# A nanobody on the surface of an Lrp family regulator

The surface covered by this nanobody combines helix, strand and loop, with acidic side chains lying among aromatic and other nonpolar ones. It belongs to a DNA-binding Lrp family transcriptional regulator from Phyllobacterium, and the sequence may represent just one domain.

Target: MKPVFLQLQCAPGKTYEVAKTLFEREIVSELYSTSGEFDLLAKIYIPEDQDIGKFININVLDIAGIARSLTTLTFTAF

Starting nanobody: QVQLQESGGGLVQAGGSLRLSCAASGSVSSRGIITWYRQAPGKQREWVATMYANGVTYYASSVEGRFTLSRDNAKNTVYLQMNSLKPEDTAVYYCNLLRFGHEYWGQGTQVTVSS

Here is the predicted structure of the unmutated complex.
Amino acid sequence: MKPVFLQLQCAPGKTYEVAKTLFEREIVSELYSTSGEFDLLAKIYIPEDQDIGKFININVLDIAGIARSLTTLTFTAF
Amino acid sequence: QVQLQESGGGLVQAGGSLRLSCAASGSVSSRGIITWYRQAPGKQREWVATMYANGVTYYASSVEGRFTLSRDNAKNTVYLQMNSLKPEDTAVYYCNLLRFGHEYWGQGTQVTVSS
């Protein structure tokens, strides 16, 4: 499976709560707090032949406290 | 040292059932992302099903409704129940584990479905 990277902007004061929920769901392989416009960076492995947008919507974006998300697909690992 | 071991393959008539097992050994936990792949002779390896550590499951459209994943944490084992088998399901089935950035593969188990 190839990874997908997801950047999350969280509502003010909600970053820890969002991160805790993602961690407890055990759907991310790596999760970091970040500086800049986004608050969290997640590495997610999505099942092959699944709709990436639908998977993220169901497993991530229903979490209260997420304001925005940006999905980055990967093609080649060096 | 083998860290994943598949078992439960064999010969079965069309319409029959098999249950495959993927057992993790040593200090390796089956808590992670478990994926089954299959490969028929002369074909590319095909994704079959995935179970996430929290127990959520996804299936390829070709097997959805016929195959079911389950986990026994006490035995450190994941099962693939295969029902209503078709000749098209004939392949070597491989178990894969992704955990904390590490990837582990089993050796594969042959499933043969006769008509």

All structures and binding effects described here come from computation, not from experiment. Residues are numbered sequentially along each chain, not by an antibody scheme. Each candidate makes replacements in the running best nanobody and is compared with it, and they carry forward only if it becomes the new running best.

## The binding loops around target E26 and Y45

The starting nanobody has no reliably modelled position on the target, so it has no contacts to describe. What do S30->R in the binding loop CDR1 and F100->L in CDR3 do?

Prediction: Binding is stronger, and this candidate becomes the running best. The nanobody now settles onto the target, yet neither R30 nor L100 touches it consistently, so their contacts do not explain the gain.

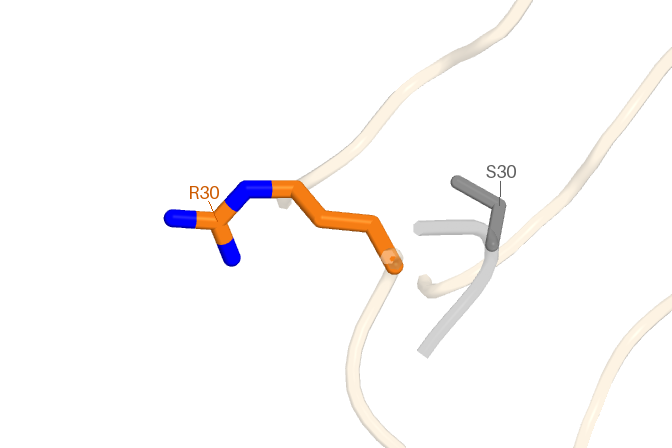
S30->R, with no target residue near enough to draw; close-ups show old side chains in gray, new ones in orange and target residues in blue. These views use one predicted model apiece and draw its polar contacts as dashes; the description keeps to bonds found in a majority of the models.

In CDR2, A53 rests against target E26, while L98 in CDR3 lies against target Y45. How do A53->P and L98->I fare?

Prediction: The pair stabilizes the complex and is carried forward. I98 keeps the Y45 contact, and P53 only grazes E26. Proline restricts the backbone and isoleucine branches close to it, so the loops may be held in a more suitable shape.

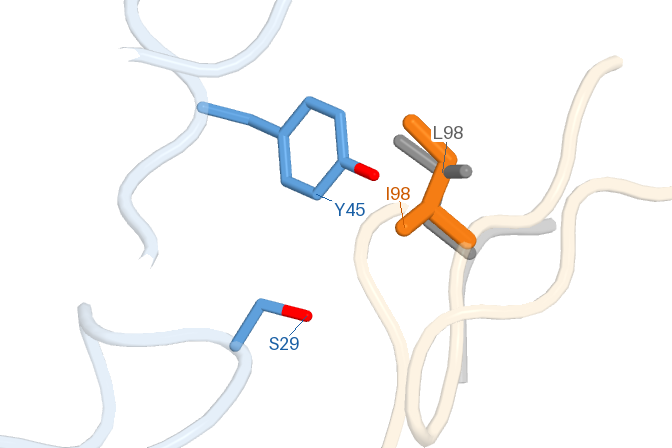
L98->I beside target S29 and Y45.

I33 in CDR1 also leans on target Y45. Y52 in CDR2 nestles against target I27, P47 and F55 and hydrogen-bonds to the backbone of Y45. What follows from I33->L with Y52->H?

Prediction: Binding is much weaker, and the pair is dropped. The nanobody has no dependable placement. Histidine is shorter and more polar than tyrosine and probably serves this nonpolar patch poorly, though the reshaped side chain at 33 may contribute.

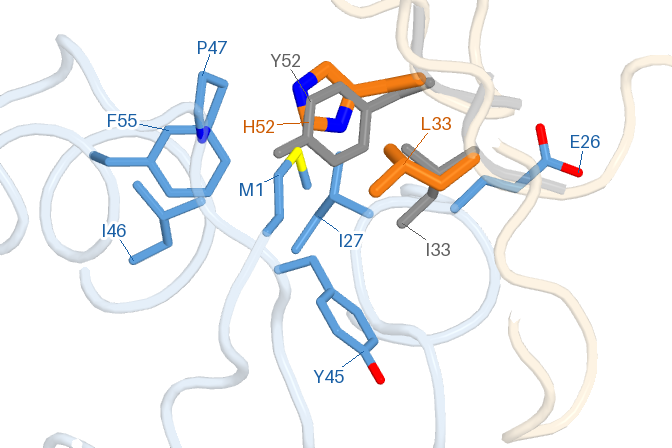
Y52->H and I33->L laid onto the earlier design's pose, near target I27, Y45, P47 and F55.

P53 grazes target E26, Y59 brushes target D49, I98 meets target Y45, and G101 just reaches target E30 and K43. What is the effect of P53->L, Y59->D, I98->W and G101->L?

Prediction: The effect is strongly negative, so none is kept. No clear binding arrangement emerges. Tryptophan and leucine could crowd the CDR3 contacts, and aspartate could repel target D49, but these possibilities cannot be separated.

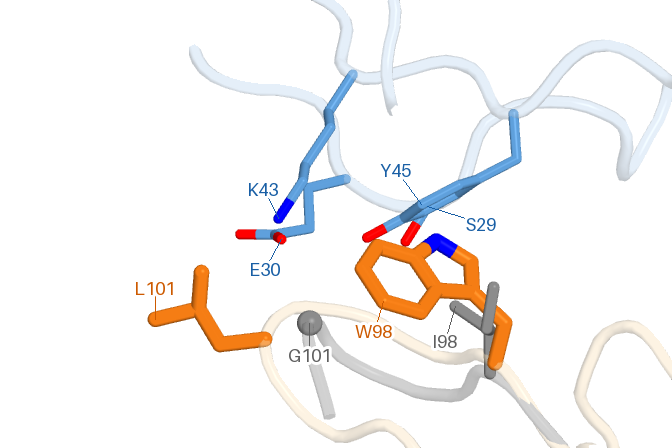
I98->W and G101->L laid onto the earlier design's pose, near target S29, E30, K43 and Y45.

R99 has no lasting contact with the target, and G101 only skims target E30 and K43. What happens with R99->Y and G101->S?

Prediction: These replacements are helpful and join the running best. S101 lies against target E30 and hydrogen-bonds to it, while the binder's T50 gains contact with target P47. Y99 makes no regular contact. A small hydroxyl side chain suits a neighboring carboxylate, which may explain the gain, although serine is not tested alone.

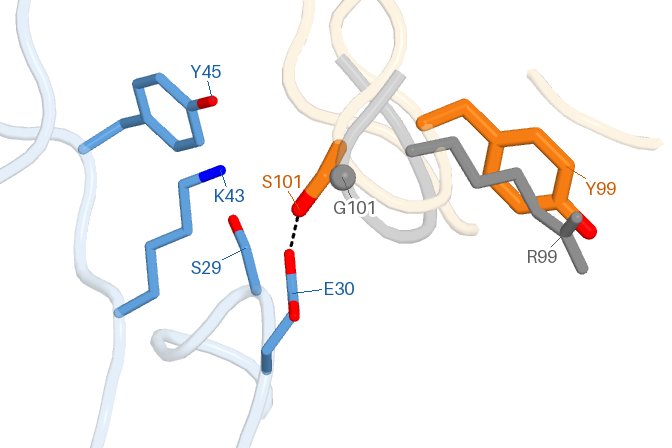
G101->S and R99->Y with target S29, E30, K43 and Y45.

N54 in CDR2 hydrogen-bonds to the backbone of target R25, and I98 sits against target Y45. How does the complex respond to N54->D and I98->V?

Prediction: It is greatly destabilized, and both are discarded. The nanobody's position becomes uncertain. Aspartate lacks asparagine's hydrogen-bond donor and brings negative charge near target E24 and E26, while valine has less reach toward Y45. Either could be responsible.

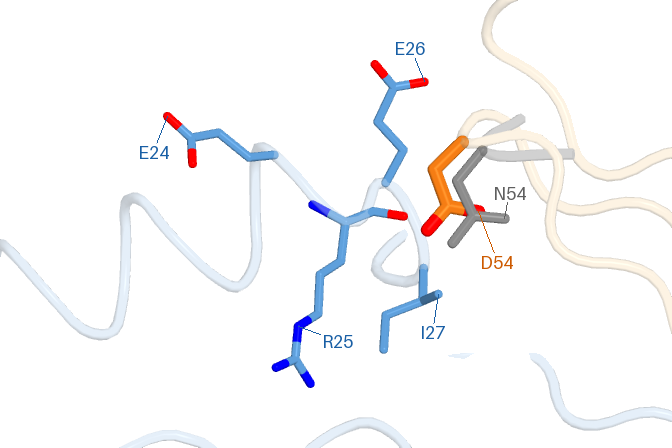
N54->D beside target E24, R25, E26 and I27.

## The rim of the interface

P53 now rests on target E26, and L100 makes no persistent contact. What comes of restoring the starting residues with P53->A and L100->F?

Prediction: Binding is weaker, so proline and leucine stay. A53 still meets E26 and F100 brushes target S29 and E30, but the binder's T50 loses target P47. The loss might reflect a looser CDR2 or an awkward fit for the larger ring.

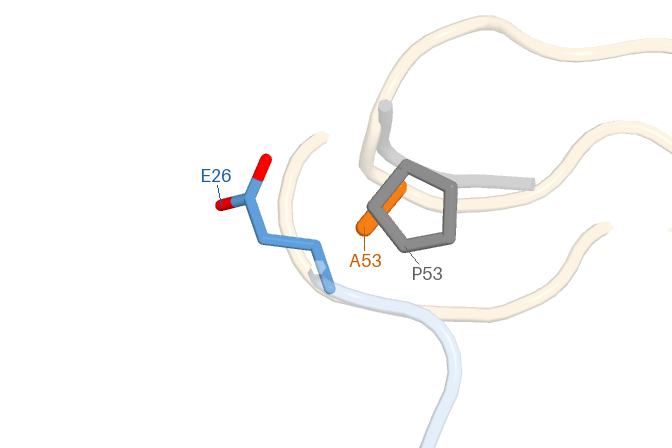
P53->A beside target E26.

Neither G32 in CDR1 nor H102 in CDR3 touches the target consistently. Do G32->S and H102->D matter?

Prediction: The pair is harmless but brings no clear benefit, and the running best stands. Neither new residue engages the target. The binder's R31 gains contact with target F23 and a salt bridge to target E26, while T50 loses target P47 and S101 loses its hydrogen bond to target E30. These shifts may offset each other.

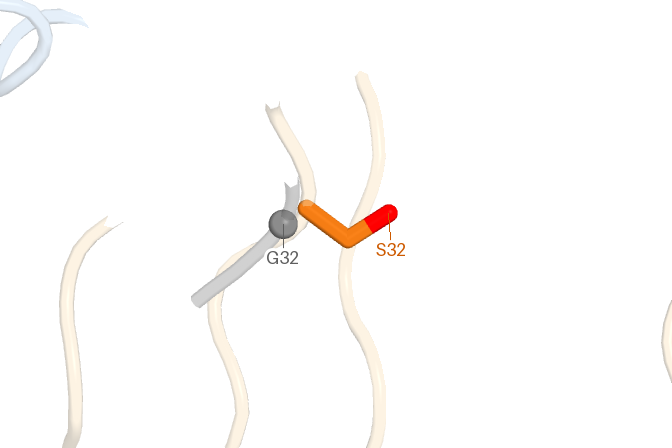
G32->S, with no target residue near enough to draw.

P53 lies against target E26, while V56, L100 and H102 have no regular target partners. What about P53->A, V56->Q, L100->F and H102->D together?

Prediction: Binding is about unchanged, and the set is not adopted. A53 and F100 behave as before, D102 makes no lasting contact, and T50 again loses target P47. Q56, however, hydrogen-bonds to target N59. This pairing of amides may compensate for the two reversions, though D102 could also play a part.

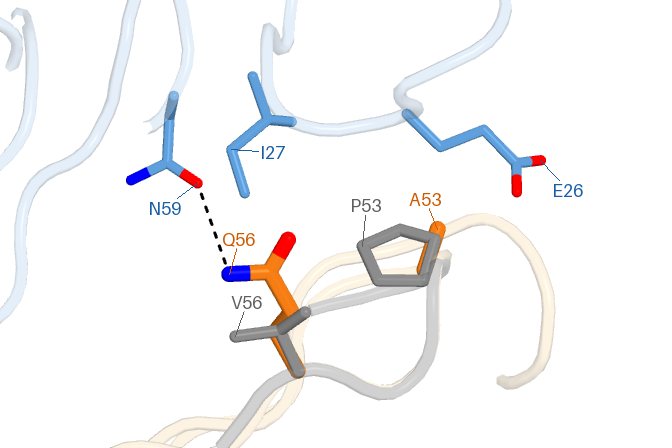
P53->A and V56->Q with target E26, I27 and N59.

## CDR2 and the patch around target P47

Y58 lies against target P47, Q50 and F55 and hydrogen-bonds to target N59. Y52 covers target I27, P47 and F55 and bonds to the Y45 backbone, while P53 meets target E26 and I98 meets target Y45. What do Y52->F, P53->G, Y58->F and I98->L produce?

Prediction: The set is very harmful and is rejected. No well-defined complex results. Phenylalanine keeps each ring but removes its hydroxyl, suggesting that the tyrosines' hydrogen bonds matter. Glycine may also loosen the loop. Leucine at 98 is a less likely cause, since an earlier design docks with it.

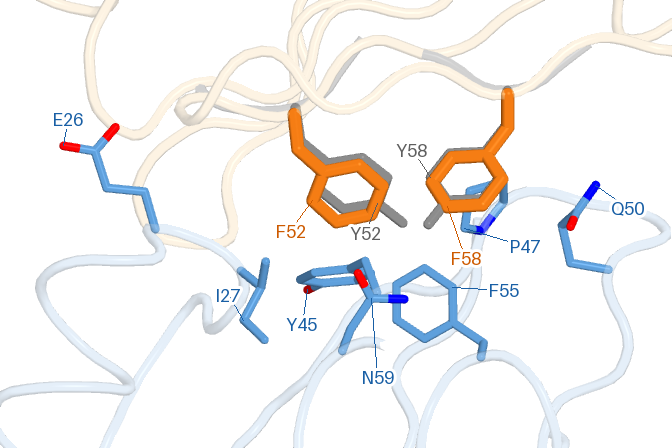
Y52->F and Y58->F among target I27, Y45, P47, F55 and N59.

## CDR1 and CDR3 beside the contact surface

I34 in CDR1, like H102, has no sustained contact with the target. What do I34->M and H102->D change?

Prediction: The effect is neutral, and the running best remains. Neither new side chain engages the target, which may be why both are tolerated. T50 loses target P47 at no evident cost.

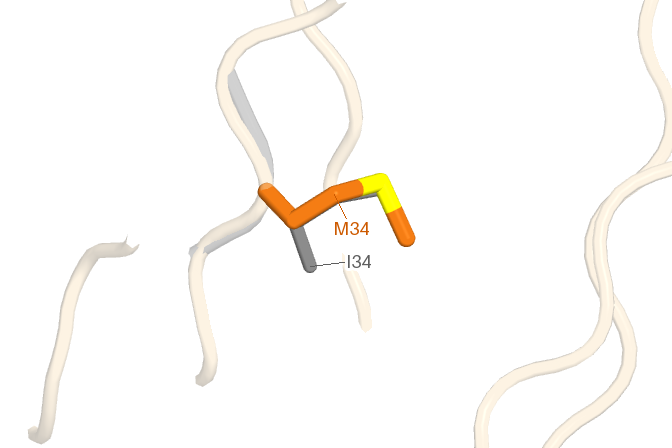
I34->M, with no target residue near enough to draw.

The binder's S29, G32, I34 and H102 all lack consistent target contacts. How does the combination of S29->F, G32->S, I34->M and H102->D perform?

Prediction: The complex is stabilized, and this candidate becomes the running best. None of the new residues contacts the target steadily, and both the T50 contact with target P47 and the S101 hydrogen bond to target E30 disappear. In this design, however, R30 forms a salt bridge with target E26 and L100 rests against target E30, so the benefit may come indirectly through loop shape. F29 is the only ingredient absent from the earlier neutral pairs, but the combination itself could be what counts.

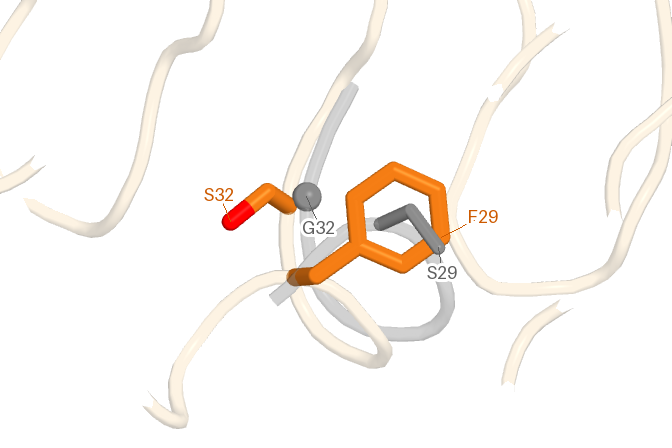
S29->F and G32->S, with no target residue near enough to draw.

## CDR2 across target R25, P47 and F55

Y52 and Y58 both lie against target P47 and F55, hydrogen-bonding to the target's Y45 backbone and N59 respectively. What results from Y52->M and Y58->K?

Prediction: Binding is far weaker, and the tyrosines stay. The model cannot place the nanobody with confidence. Flexible chains probably cannot match the broad, flat surfaces of the rings, and lysine brings a charge to a largely nonpolar patch.

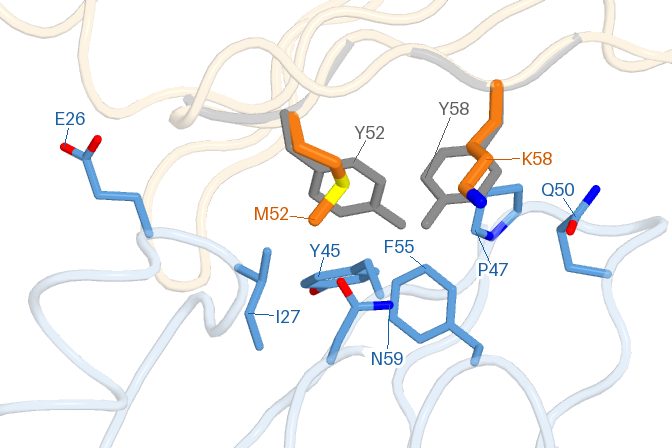
Y52->M and Y58->K laid onto the earlier design's pose, near target I27, P47, Q50, F55 and N59.

Y52 spans target I27, Y45, P47 and F55, whereas Y59 only brushes target D49 and Q50. How do Y52->L and Y59->W turn out?

Prediction: They are highly harmful and are left behind. A reliable binding geometry is lost. Leucine is nonpolar but cannot supply the side-chain hydrogen bond, so position 52 is the likelier cause, although tryptophan's bulk could also interfere.

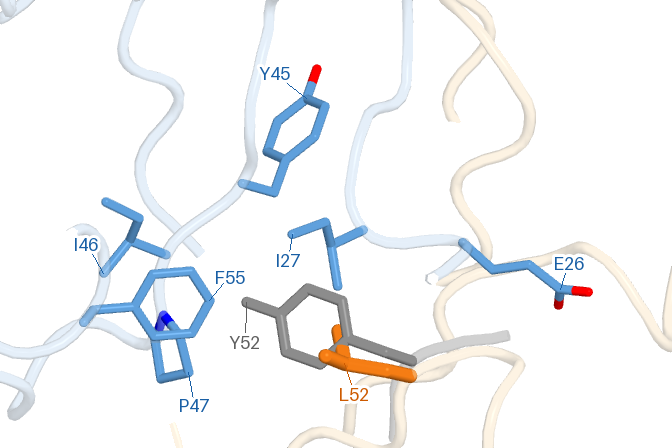
Y52->L beside target I27, Y45, P47 and F55.

R30 pairs with target E26, L100 leans on target E30, and Y52 and Y58 make their ring contacts and hydrogen bonds around target P47. What is the outcome of R30->Y, Y52->F, Y58->H and L100->H?

Prediction: The effect is sharply negative, and nothing carries forward. The nanobody finds no settled position. Removing the charge at 30, the hydroxyl at 52 and the long ring at 58 probably undermines several interactions at once.

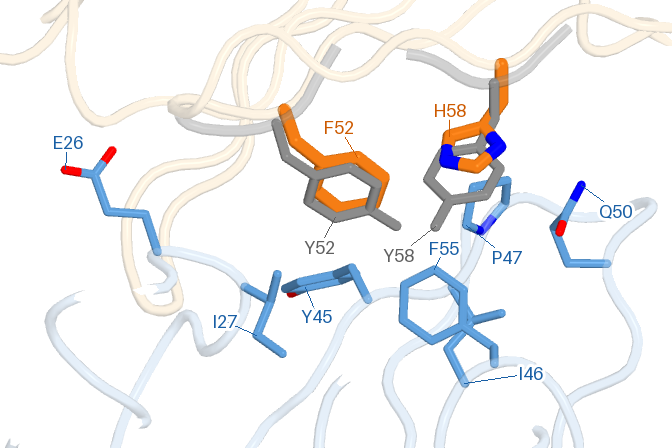
Y52->F and Y58->H near target I27, Y45, P47, Q50 and F55.

Y52 and Y58 share target P47 and F55, I98 touches target Y45, and L100 touches target E30. What do Y52->L, Y58->I, I98->Q and L100->S do?

Prediction: They severely destabilize the complex and are set aside. No trustworthy placement remains. CDR2 gives up rings and hydroxyls while CDR3 trades nonpolar side chains for polar ones, so poorer packing in both loops is plausible.

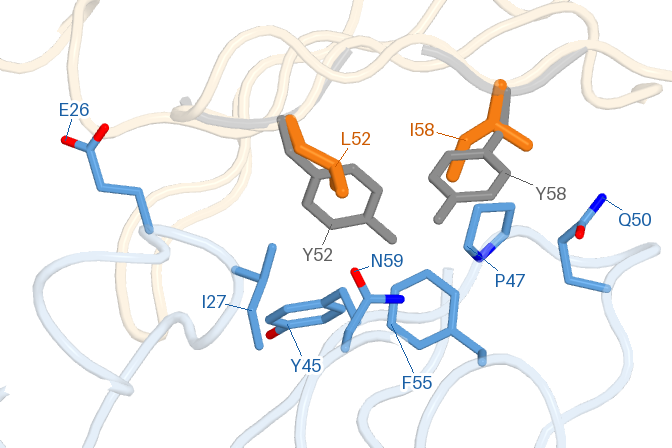
Y58->I and Y52->L laid onto the earlier design's pose, near target I27, Y45, P47, F55 and N59.

N54 bonds to the backbone of target R25, and I98 contacts target Y45. Y59 skims target D49 and Q50, and S101 skims target E30 and K43. What follows from N54->T, Y59->D, I98->P and S101->G?

Prediction: Binding is much weaker, leaving the running best in place. The docking is again unresolved. Threonine may be too short to reach the R25 backbone, aspartate may repel target D49, and proline may distort CDR3, but no single cause is isolated.

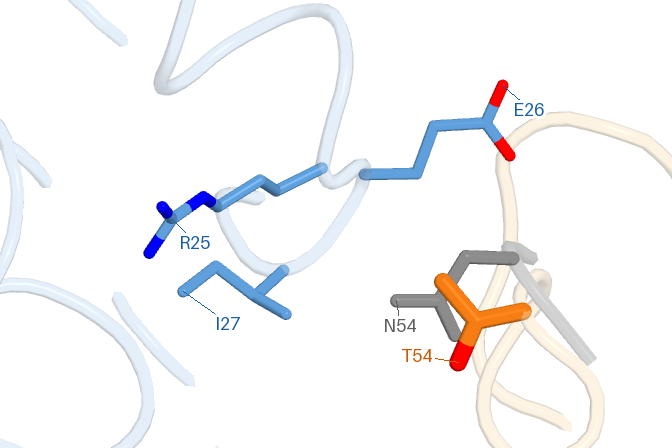
N54->T beside target R25, E26 and I27.

## The whole interface

The overall best design carries S29->F, S30->R, G32->S, I34->M, A53->P, L98->I, R99->Y, F100->L, G101->S and H102->D. Its predicted binding is far stronger than that of the start, and its interface is modelled with moderate confidence.

Final nanobody: QVQLQESGGGLVQAGGSLRLSCAASGSVFRRSIMTWYRQAPGKQREWVATMYPNGVTYYASSVEGRFTLSRDNAKNTVYLQMNSLKPEDTAVYYCNLIYLSDEYWGQGTQVTVSS

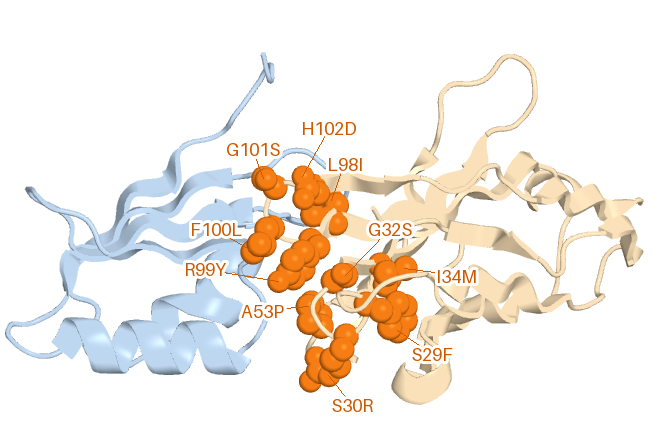
The final complex, with the target in pale blue, the binder in pale orange and side chains that differ from the start as orange spheres.

The predictions favor tyrosines at binder positions 52 and 58, with rings covering the target patch of I27, P47 and F55 and hydrogen bonds reaching the target's Y45 backbone and N59. They also favor medium-sized nonpolar residues, I33 and I98, against target Y45, and an amide, N54, at the backbone of target R25.

On the acidic rim, the best model places a positive R30 and a compact P53 at target E26, with L100 against target E30. The framework contributes too, though it is never varied: Y37 hydrogen-bonds to the backbone of target M1, W47 lies across target P47, E48 and D49, and the backbone of S61 bonds to target D49.

The predictions argue against replacing Y52, Y58 or N54, changing the size or polarity of residue 98, or putting aspartate at 54 or 59 near the target's acidic residues. Each warning rests on combined replacements. Positions with no direct contact, such as 29, 32, 34 and 102, appear to offer more room for change.